Engineer: The target is a Tat pathway signal sequence domain protein from Thiocapsa, or possibly one domain of it. The site lies mostly on strands, with some adjoining loop.

Target: MNHRNLMQALLLLSIGTFTGIGSAQEIKLELNKMEPQPETKACRAYLVFDNSAGPAIEALQLDLILFDQAGVIVRRLAVDTAPLRAAKTTVKLFDIPVLDCADIRRILINEVLECRDAEGPQTDCIERLTLSTRAETQLVK

Starting antibody Fv, numbered sequentially along each chain: VH: QVQLVQSGAEVKKPGASVKVSCKAFGYPHTNNLVHWVRQAPGQGLEWVGWIYPFFPAWNYAQKFQGRVTMTRDTSISTAYMELSRLRSDDTAVYYCARNTSKPLPLDIWGQGTMVTVSS VL: DIQMTQSPSSVSASVGDRVTIACRASESVDKYLNWYQQRPGKAPQLLIYAADHLESGVPSRFSGSGSGTDFTLTINSLQPEDFATYYCQQYLHIEYTFGGGTKLEIK

Backbone model:
């Protein structure tokens, strides 16, 4: 199908068709935990990716901007969270240097710098991301 | 005992790319940031960026966004910096340096790699 | 981004003198400031971290002070081996930045 938005338009003659209510090829990203690292004074973020709806992801580079409790930008870093296998939940982690976890109010996924699957580069990966958090830190796009 | 050893000098033409390596000895290299700092002849130090080899995370100076890529191969304790679309003002000695745990100073530096960009 | 301004850009002094080098940040960097020494033809070496903590193996004639925006490196009783260029460097904000350097020449 050469249309990504699953339009019912013309077509509507499809019987039993389930049009995607959410994003096709959705990637669920949960910020599960923010864990202080006393030895390095870093903050370790645990990301849980549920890639059950789409293909394997070979590159997923996220440009992250971090805000403190006063809403001021205090860090910017990029992470590559791939590979993500198809039909699998994967845990990825990274450390945020020189910043206490309690000082991080919000993490913004500012851009997807690279997104690639077996078909090559993809331009819609920010839309594929559905975000949640179990931490006090907000995760937004 | 603890040291960073960089690849040798490079001579490049404008428009080319260069990839400099930085091999760590004497410590578990995945636990520290690796910074890249350059110094043009007769000039001061300029921070290029850092990579965290464990789960790769990085931060590039805005000046180098889109031209620099930092990577690693943890199996050989080596970090890399690649700079593309070279121009004559990229001529510099490029240093790698590791941070300590806290506070994050650059306590161990590589010997530097001279990159010369000339037509 | 944060601009780091060092002064003076160069200084000549005699062995035994006390020398003071200033570093000013365009915004507060709290105490997240390092000082490096670079001898000609060599890689930089860490002298002071966290504004005032002396790195292991650095002679006690070196000291640092300051917080926020204004920082000072002091060398008491200057020695011939202190001929070098000195750099401050902030590491709090998004980009890590160096000052422009202060070249110390021994008379």
């Amino acid at each position: 199908m050469n249309h990504r938005n699953l339009m019912q338009a013309l077509l509507l003659l499809s019987i039993g068709t389930f049009t995607g209510i959410g994003s096709a090829q959705e990637i669920k990203l949960e910020l599960n935990k923010m864990e202080p690292q006393p030895e390095t004074k870093a903050c370790r973020a645990y990301l849980v990716f549920d890639n059950s709806a789409g293909p394997a992801i070979e590159a997923l580079q996220l440009d992250l901007i971090l805000f403190d409790q006063a809403g001021v930008i205090v860090r910017r870093l990029a992470v590559d969270t791939a590979p993500l296998r198809a039909a699998k939940t994967t845990v990825k982690l990274f450390d945020i240097p020189v910043l206490d976890c309690a000082d991080i109010r919000r993490i913004l996924i500012n851009e997807v710098l690279e997104c690639r699957d077996a078909e090559g580069p993809q331009t819609d990966c920010i839309e594929r991301l559905t975000l949640s958090t179990r931490a006090e830190t907000q995760l937004v796009k | 005992q603890v040291q960073l050893v960089q690849s040798g000098a490079e001579v490049k033409k404008p428009g080319a790319s260069v990839k400099v390596s930085c091999k760590a000895f004497g410590y578990p290299h995945t636990n520290n940031l690796v910074h890249w700092v350059r110094q043009a002849p007769g000039q001061g130090l300029e921070w290029v960026g850092w990579i965290y080899p464990f789960f790769p995370a990085w931060n590039y100076a805005q000046k180098f966004q889109g031209r620099v890529t930092m990577t690693r191969d943890t199996s050989i304790s080596t970090a890399y910096m690649e700079l593309s679309r070279l121009r004559s003002d990229d001529t510099a000695v490029y240093y790698c340096a590791r941070n300590t745990s806290k506070p994050l100073p650059l306590d161990i530096w590589g010997q530097g790699t001279m990159v010369t960009v000339s037509s | 981004d944060i601009q780091m301004t060092q002064s003076p850009s160069s200084v000549s002094a005699s062995v035994g003198d006390r020398v003071t080098i200033a570093c000013r940040a365009s915004e507060s960097v709290d105490k997240y400031l390092n000082w490096y020494q670079q001898r000609p033809g060599k890689a930089p070496q860490l002298l002071i971290y966290a504004a005032d903590h002396l790195e292991s193996g650095v002679p006690s004639r070196f000291s640092g002070s300051g917080s926020g925006t204004d920082f000072t490196l002091t060398i008491n009783s200057l020695q011939p081996e202190d001929f070098a260029t000195y750099y401050c460097q902030q590491y709090l904000h998004i980009e890590y930045t160096f000052g422009g350097g202060t070249k110390l020449e021994i008379k």

Analyst: Every structure and binding effect here is a computational judgment from a model's view of the interface, not a measurement.

Engineer: What do heavy-chain Pro56Gly, Ala57Leu and Trp58Arg do together in CDR-H2?

Analyst: The predicted effect is positive, making this candidate the incumbent. Leu57 extends alanine's contact with target Val79 to Leu77 and Phe94, a hydrophobic patch. Arg58 trades much of tryptophan's packing for a salt bridge to target Asp80 and a hydrogen bond to Gln61. Backbone bonds to target Ala78 and Asp80 persist. The pose shifts, bringing heavy-chain Arg72 to target Asp80 and costing light-chain contacts with target Arg75 and Arg76. No single edit can take the credit.

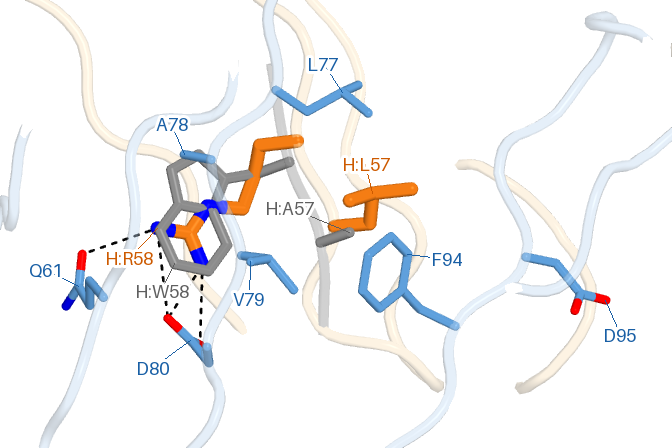
Heavy-chain Trp58Arg and Ala57Leu near target Gln61, Leu77, Val79, Asp80 and Phe94, with old side chains gray, new ones orange and target residues blue. Dashes in these pictures mark polar contacts in a single prediction; the text follows the consensus of the predictions, so the two can differ.

Engineer: And heavy-chain Ser101Pro, in CDR-H3?

Analyst: It is predicted to be advantageous and is kept. Serine has no stable contact and proline only grazes target Thr40, so the gain may come from stiffening the loop.

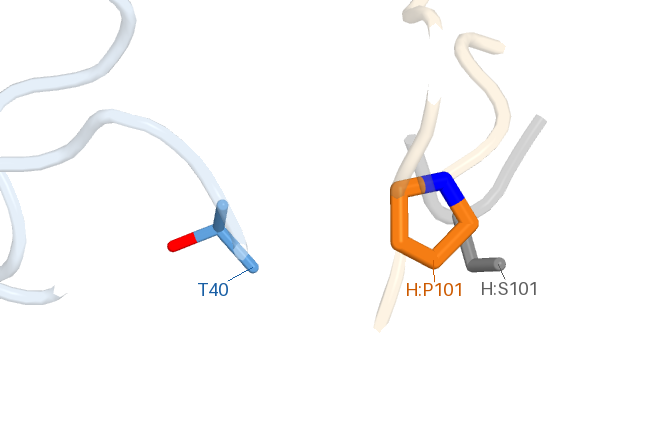
Heavy-chain Ser101Pro beside target Thr40.

Engineer: What about heavy-chain Leu106Phe in that loop?

Analyst: It is predicted to be severely damaging and is dropped. Leucine has no lasting target contact, yet phenylalanine leaves no reliable pose. Contacts don't explain this; the ring might disturb the antibody's own packing.

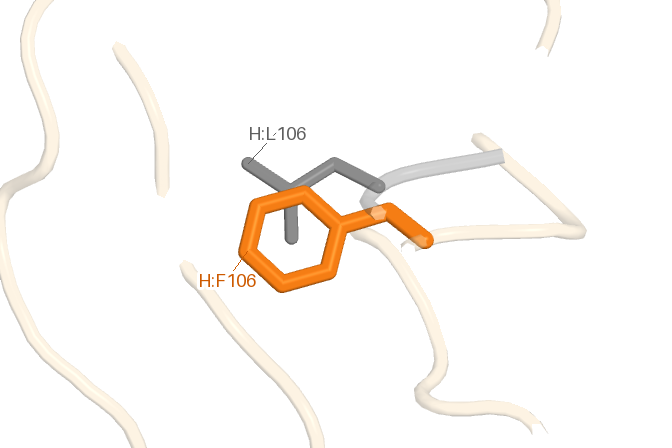
Heavy-chain Leu106Phe, with no target residue close enough to draw.

Engineer: How does heavy-chain Phe55Tyr fare with light-chain Tyr32Asp and His93Ser?

Analyst: This candidate is predicted to bind better and becomes the incumbent. The CDR-H2 ring still rests on target Leu93, Phe94 and Asp95, and now hydrogen-bonds to Asp95, plausibly through its hydroxyl. Light-chain position 32 loses its hydrogen bond to target Lys41, while 93 has no regular partner either way. The new bond may explain the gain, but it isn't isolated.

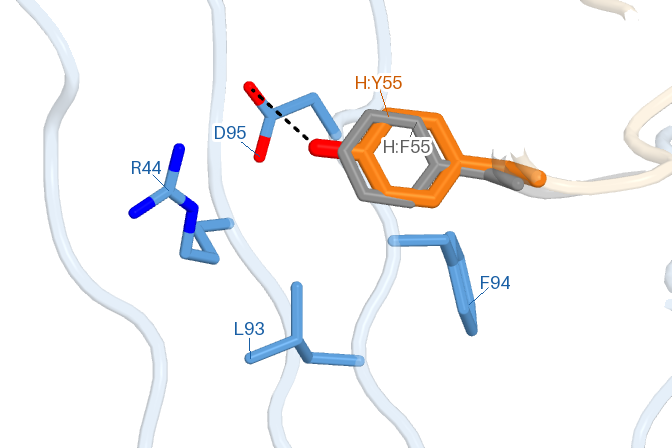
Heavy-chain Phe55Tyr with target Arg44, Leu93, Phe94 and Asp95.

Engineer: What does light-chain Ile94Gln do in CDR-L3?

Analyst: The predicted effect is strongly negative, so isoleucine stays. It lies against target Pro97 and Val98, whereas glutamine moves to Val74 and Arg75. Heavy-chain Asn59 loses its bond to the target Arg76 backbone. A new salt bridge from light-chain Asp32 to target Lys41 apparently cannot make up for that and the lost nonpolar packing.

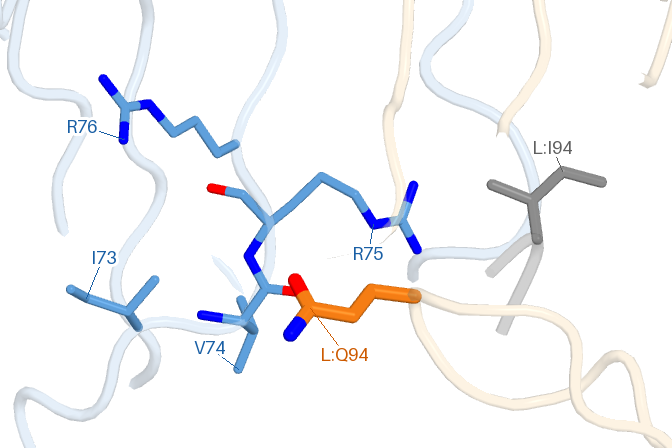
Light-chain Ile94Gln near target Val74 and Arg75, with the old binder overlaid on the new pose.

Engineer: And heavy-chain Leu33Tyr, Asn59Tyr and Pro101Leu, one in each CDR?

Analyst: That candidate is predicted to bind far worse and is discarded. Tyr59 lies along target Arg75 to Leu77 but lacks asparagine's hydrogen bond, and heavy-chain Gly56 loses its backbone bond to target Asp80. Position 33 still only brushes target Pro97, and 101 leaves target Thr40. Extra bulk may be a poor substitute for bonds to this strand.

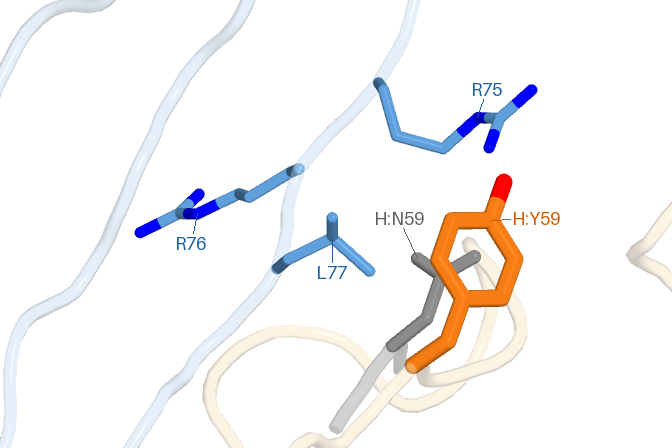
Heavy-chain Asn59Tyr with target Arg75, Arg76 and Leu77.

Engineer: What about heavy-chain Tyr52Lys and Tyr55Trp with light-chain Glu95Pro?

Analyst: The set is predicted to be very damaging, and the incumbent stands. It replaces both tyrosines near target Asp95, plus the CDR-L3 glutamate against target Arg75. With no trustworthy pose, the new contacts are unknown.

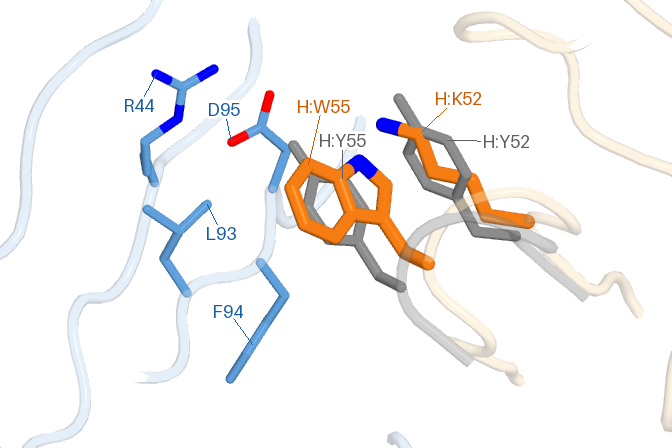
Heavy-chain Tyr55Trp and Tyr52Lys, overlaid on the earlier pose, near target Leu93, Phe94 and Asp95.

Engineer: Suppose heavy-chain Tyr55Trp comes with light-chain Ile94Leu and Glu95Pro?

Analyst: Predicted binding is much worse, so none is kept. Tryptophan holds target Leu93 and Phe94 but loses the Asp95 hydrogen bond. Leucine preserves the packing on target Pro97 and Val98 and reaches Arg75, which proline abandons. Heavy-chain Gly56 also loses its backbone bond. The missing bonds may matter, though blame can't be assigned.

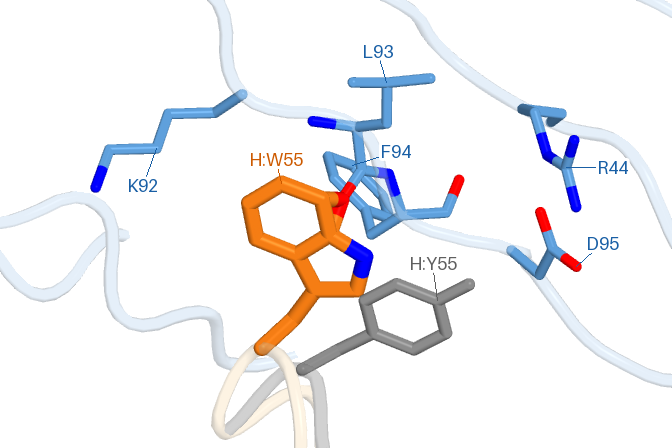
Heavy-chain Tyr55Trp with target Lys92, Leu93, Phe94 and Asp95.

Engineer: How about heavy-chain Leu33Glu, Tyr55Arg and Arg58His?

Analyst: The predicted effect is sharply negative; the incumbent remains. No dependable pose emerges. Position 33 has little contact to lose, but 55 gives up its aromatic ring, and mostly neutral histidine is unlikely to maintain arginine's salt bridge to target Asp80.

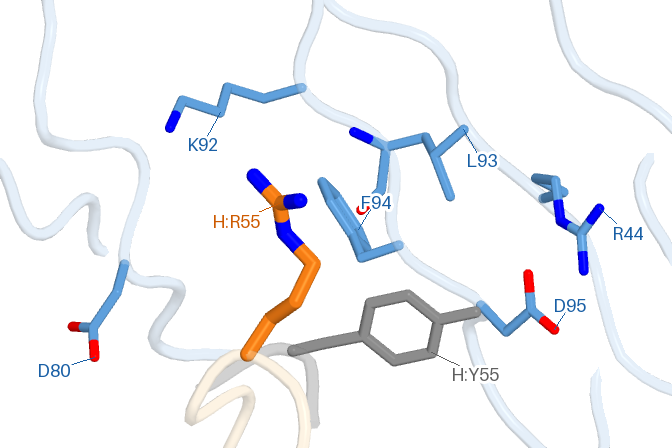
Heavy-chain Tyr55Arg, overlaid on the earlier pose, near target Leu93, Phe94 and Asp95.

Engineer: And heavy-chain Tyr55Gln and Leu104Ile with light-chain Glu95Pro?

Analyst: This candidate is predicted to bind far worse and is set aside. Its placement is uncertain. Glutamine lacks the flat ring that covers target Leu93 and Phe94, but the other edits alter residues touching target Val98 and Arg75, so any could contribute.

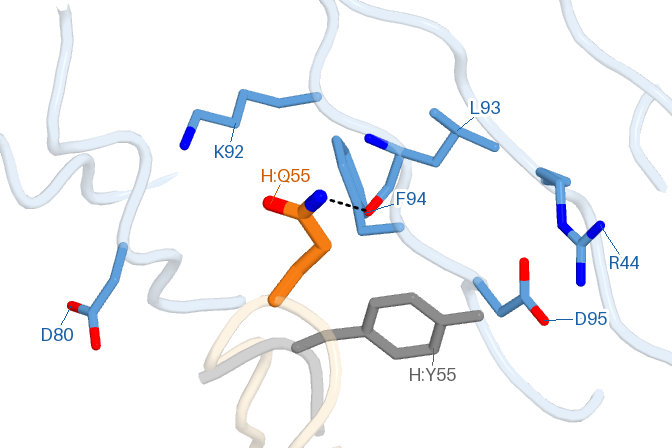
Heavy-chain Tyr55Gln with target Leu93, Phe94 and Asp95.

Engineer: What does heavy-chain Leu104Val do alone?

Analyst: It is predicted to be tolerated, with no clear change, so leucine stays. The shorter CDR-H3 side chain loses target Val98, while heavy-chain Arg58 gains a hydrogen bond to target Gln61. Either the lost contact matters little or the changes offset each other.

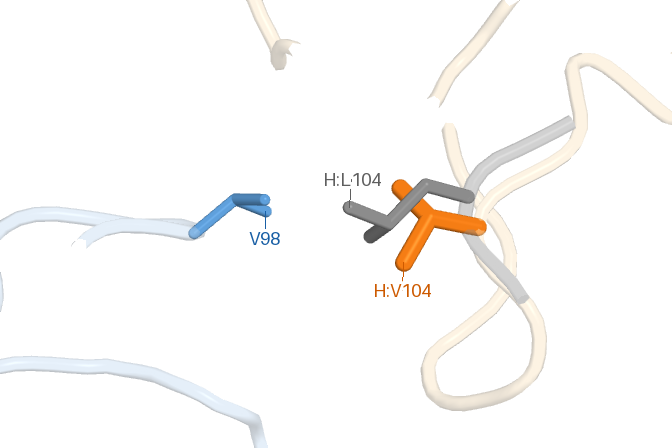
Heavy-chain Leu104Val beside target Val98.

Engineer: And heavy-chain Gly56Ile?

Analyst: The predicted effect is negative, and glycine is retained. Isoleucine keeps the backbone bond to target Asp80 and adds packing there, but the salt bridge from heavy-chain Arg72 disappears. That bridge is also absent with the starting proline, suggesting that glycine leaves room for it.

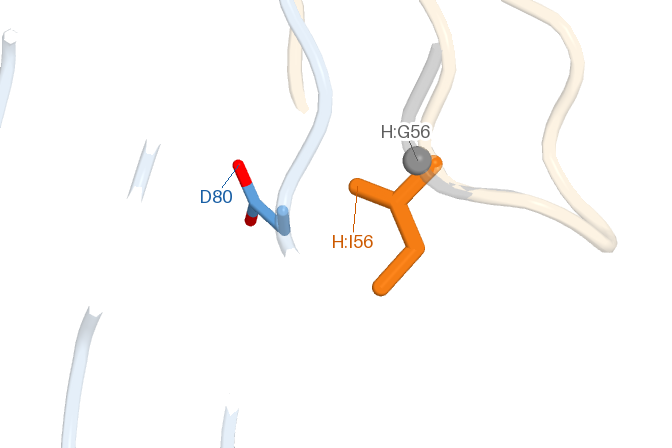
Heavy-chain Gly56Ile beside target Asp80.

Engineer: What about heavy-chain Tyr52Phe with light-chain Ile94Trp and Glu95Asp?

Analyst: Together they are predicted to be highly damaging and are dropped. Phenylalanine still skims target Asp95, and tryptophan still covers target Pro97 and Val98, but the shorter aspartate loses target Arg75. Heavy-chain Asn59 and Gln65 both let go of target Arg76, so a looser hold on that strand may be responsible.

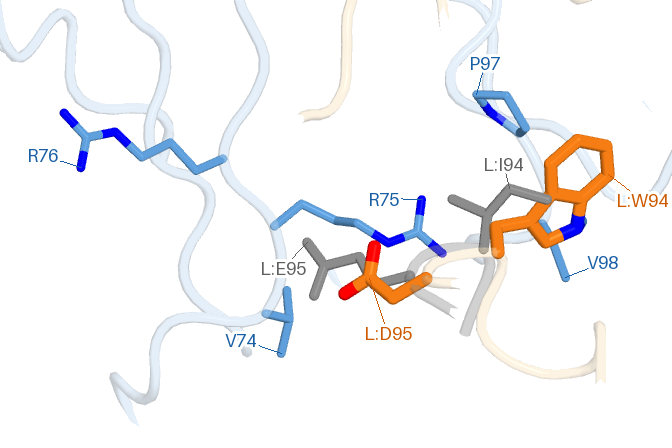
Light-chain Ile94Trp and Glu95Asp with target Arg75, Arg76, Pro97 and Val98.

Engineer: How do heavy-chain Leu33Asn and Leu104Ile fare with light-chain Glu95Pro?

Analyst: They are predicted to bind much worse than the incumbent, which stays. The original residues touch target Pro97, Val98 and Arg75 respectively; their replacements can't be placed reliably. Every candidate with this proline fares badly, perhaps through distortion of CDR-L3, but it never appears alone.

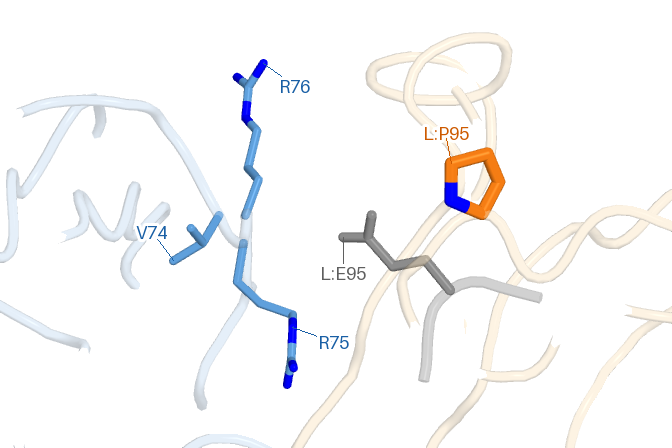
Light-chain Glu95Pro, overlaid on the earlier pose, near target Val74, Arg75 and Arg76.

Engineer: And heavy-chain Asn59Tyr and Leu104Phe with light-chain Ile94Gln?

Analyst: A large negative effect is predicted, so nothing carries forward. There is no credible pose to inspect. Ile94Gln is already damaging alone, and the other edits put the target Arg76 bond and Val98 packing at further risk.

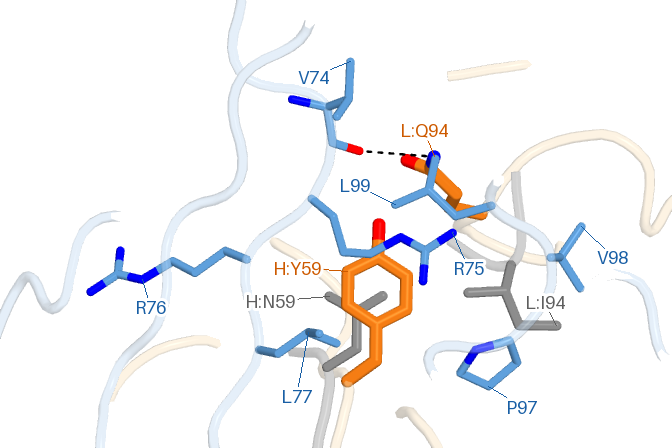
Light-chain Ile94Gln and heavy-chain Asn59Tyr with target Arg76, Leu77, Pro97 and Val98.

Engineer: What about heavy-chain Trp50Phe, Leu57Thr and Asn59His in CDR-H2?

Analyst: This candidate is predicted to bind far worse and is rejected. All three original residues meet target Leu77, with tryptophan also on Pro97 and leucine on Val79 and Phe94. The new pose is unresolved, but a smaller ring and a polar threonine would plausibly cover this hydrophobic patch less well.

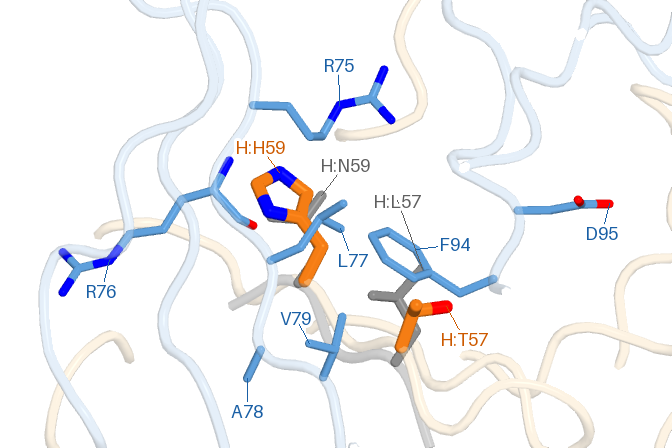
Heavy-chain Leu57Thr and Asn59His with target Arg76, Leu77, Val79 and Phe94.

Engineer: Which design is best overall?

Analyst: The incumbent carrying heavy-chain Phe55Tyr, Pro56Gly, Ala57Leu, Trp58Arg and Ser101Pro with light-chain Tyr32Asp and His93Ser. It is predicted to bind far better than the start, with a confidently modelled interface.

Its sequence: VH: QVQLVQSGAEVKKPGASVKVSCKAFGYPHTNNLVHWVRQAPGQGLEWVGWIYPFYGLRNYAQKFQGRVTMTRDTSISTAYMELSRLRSDDTAVYYCARNTPKPLPLDIWGQGTMVTVSS VL: DIQMTQSPSSVSASVGDRVTIACRASESVDKDLNWYQQRPGKAPQLLIYAADHLESGVPSRFSGSGSGTDFTLTINSLQPEDFATYYCQQYLSIEYTFGGGTKLEIK

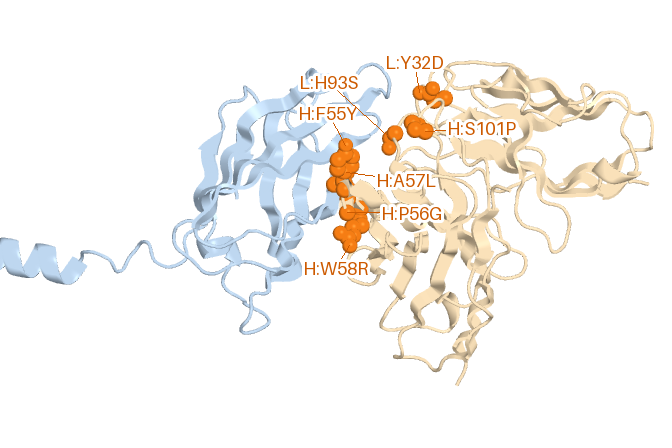
The whole final complex, with the target pale blue, the binder pale orange and side chains that differ from the start as orange spheres.

Engineer: So what does this target want from a binder?

Analyst: The predictions favor a CDR-H2 that pairs with the backbone of target Ala78 and Asp80 and covers the neighboring hydrophobic patch. On the heavy chain, that means large nonpolar Trp50 and Leu57, a hydrogen-bonding ring at Tyr55, a small Gly56, and Asn59 bonding to the target Arg76 backbone. Positive heavy-chain Arg58 and Arg72 meet target Asp80. Proline is favored at heavy-chain 101, while 104 accepts leucine or valine. On the light chain, nonpolar Ile94 suits target Pro97 and Val98, and Glu95 reaches target Arg75.

Single edits argue against heavy-chain Ile56 or Phe106 and light-chain Gln94. The predictions also discourage light-chain Pro95 and replacing heavy-chain Tyr55 or Asn59, though that evidence comes only from combined edits.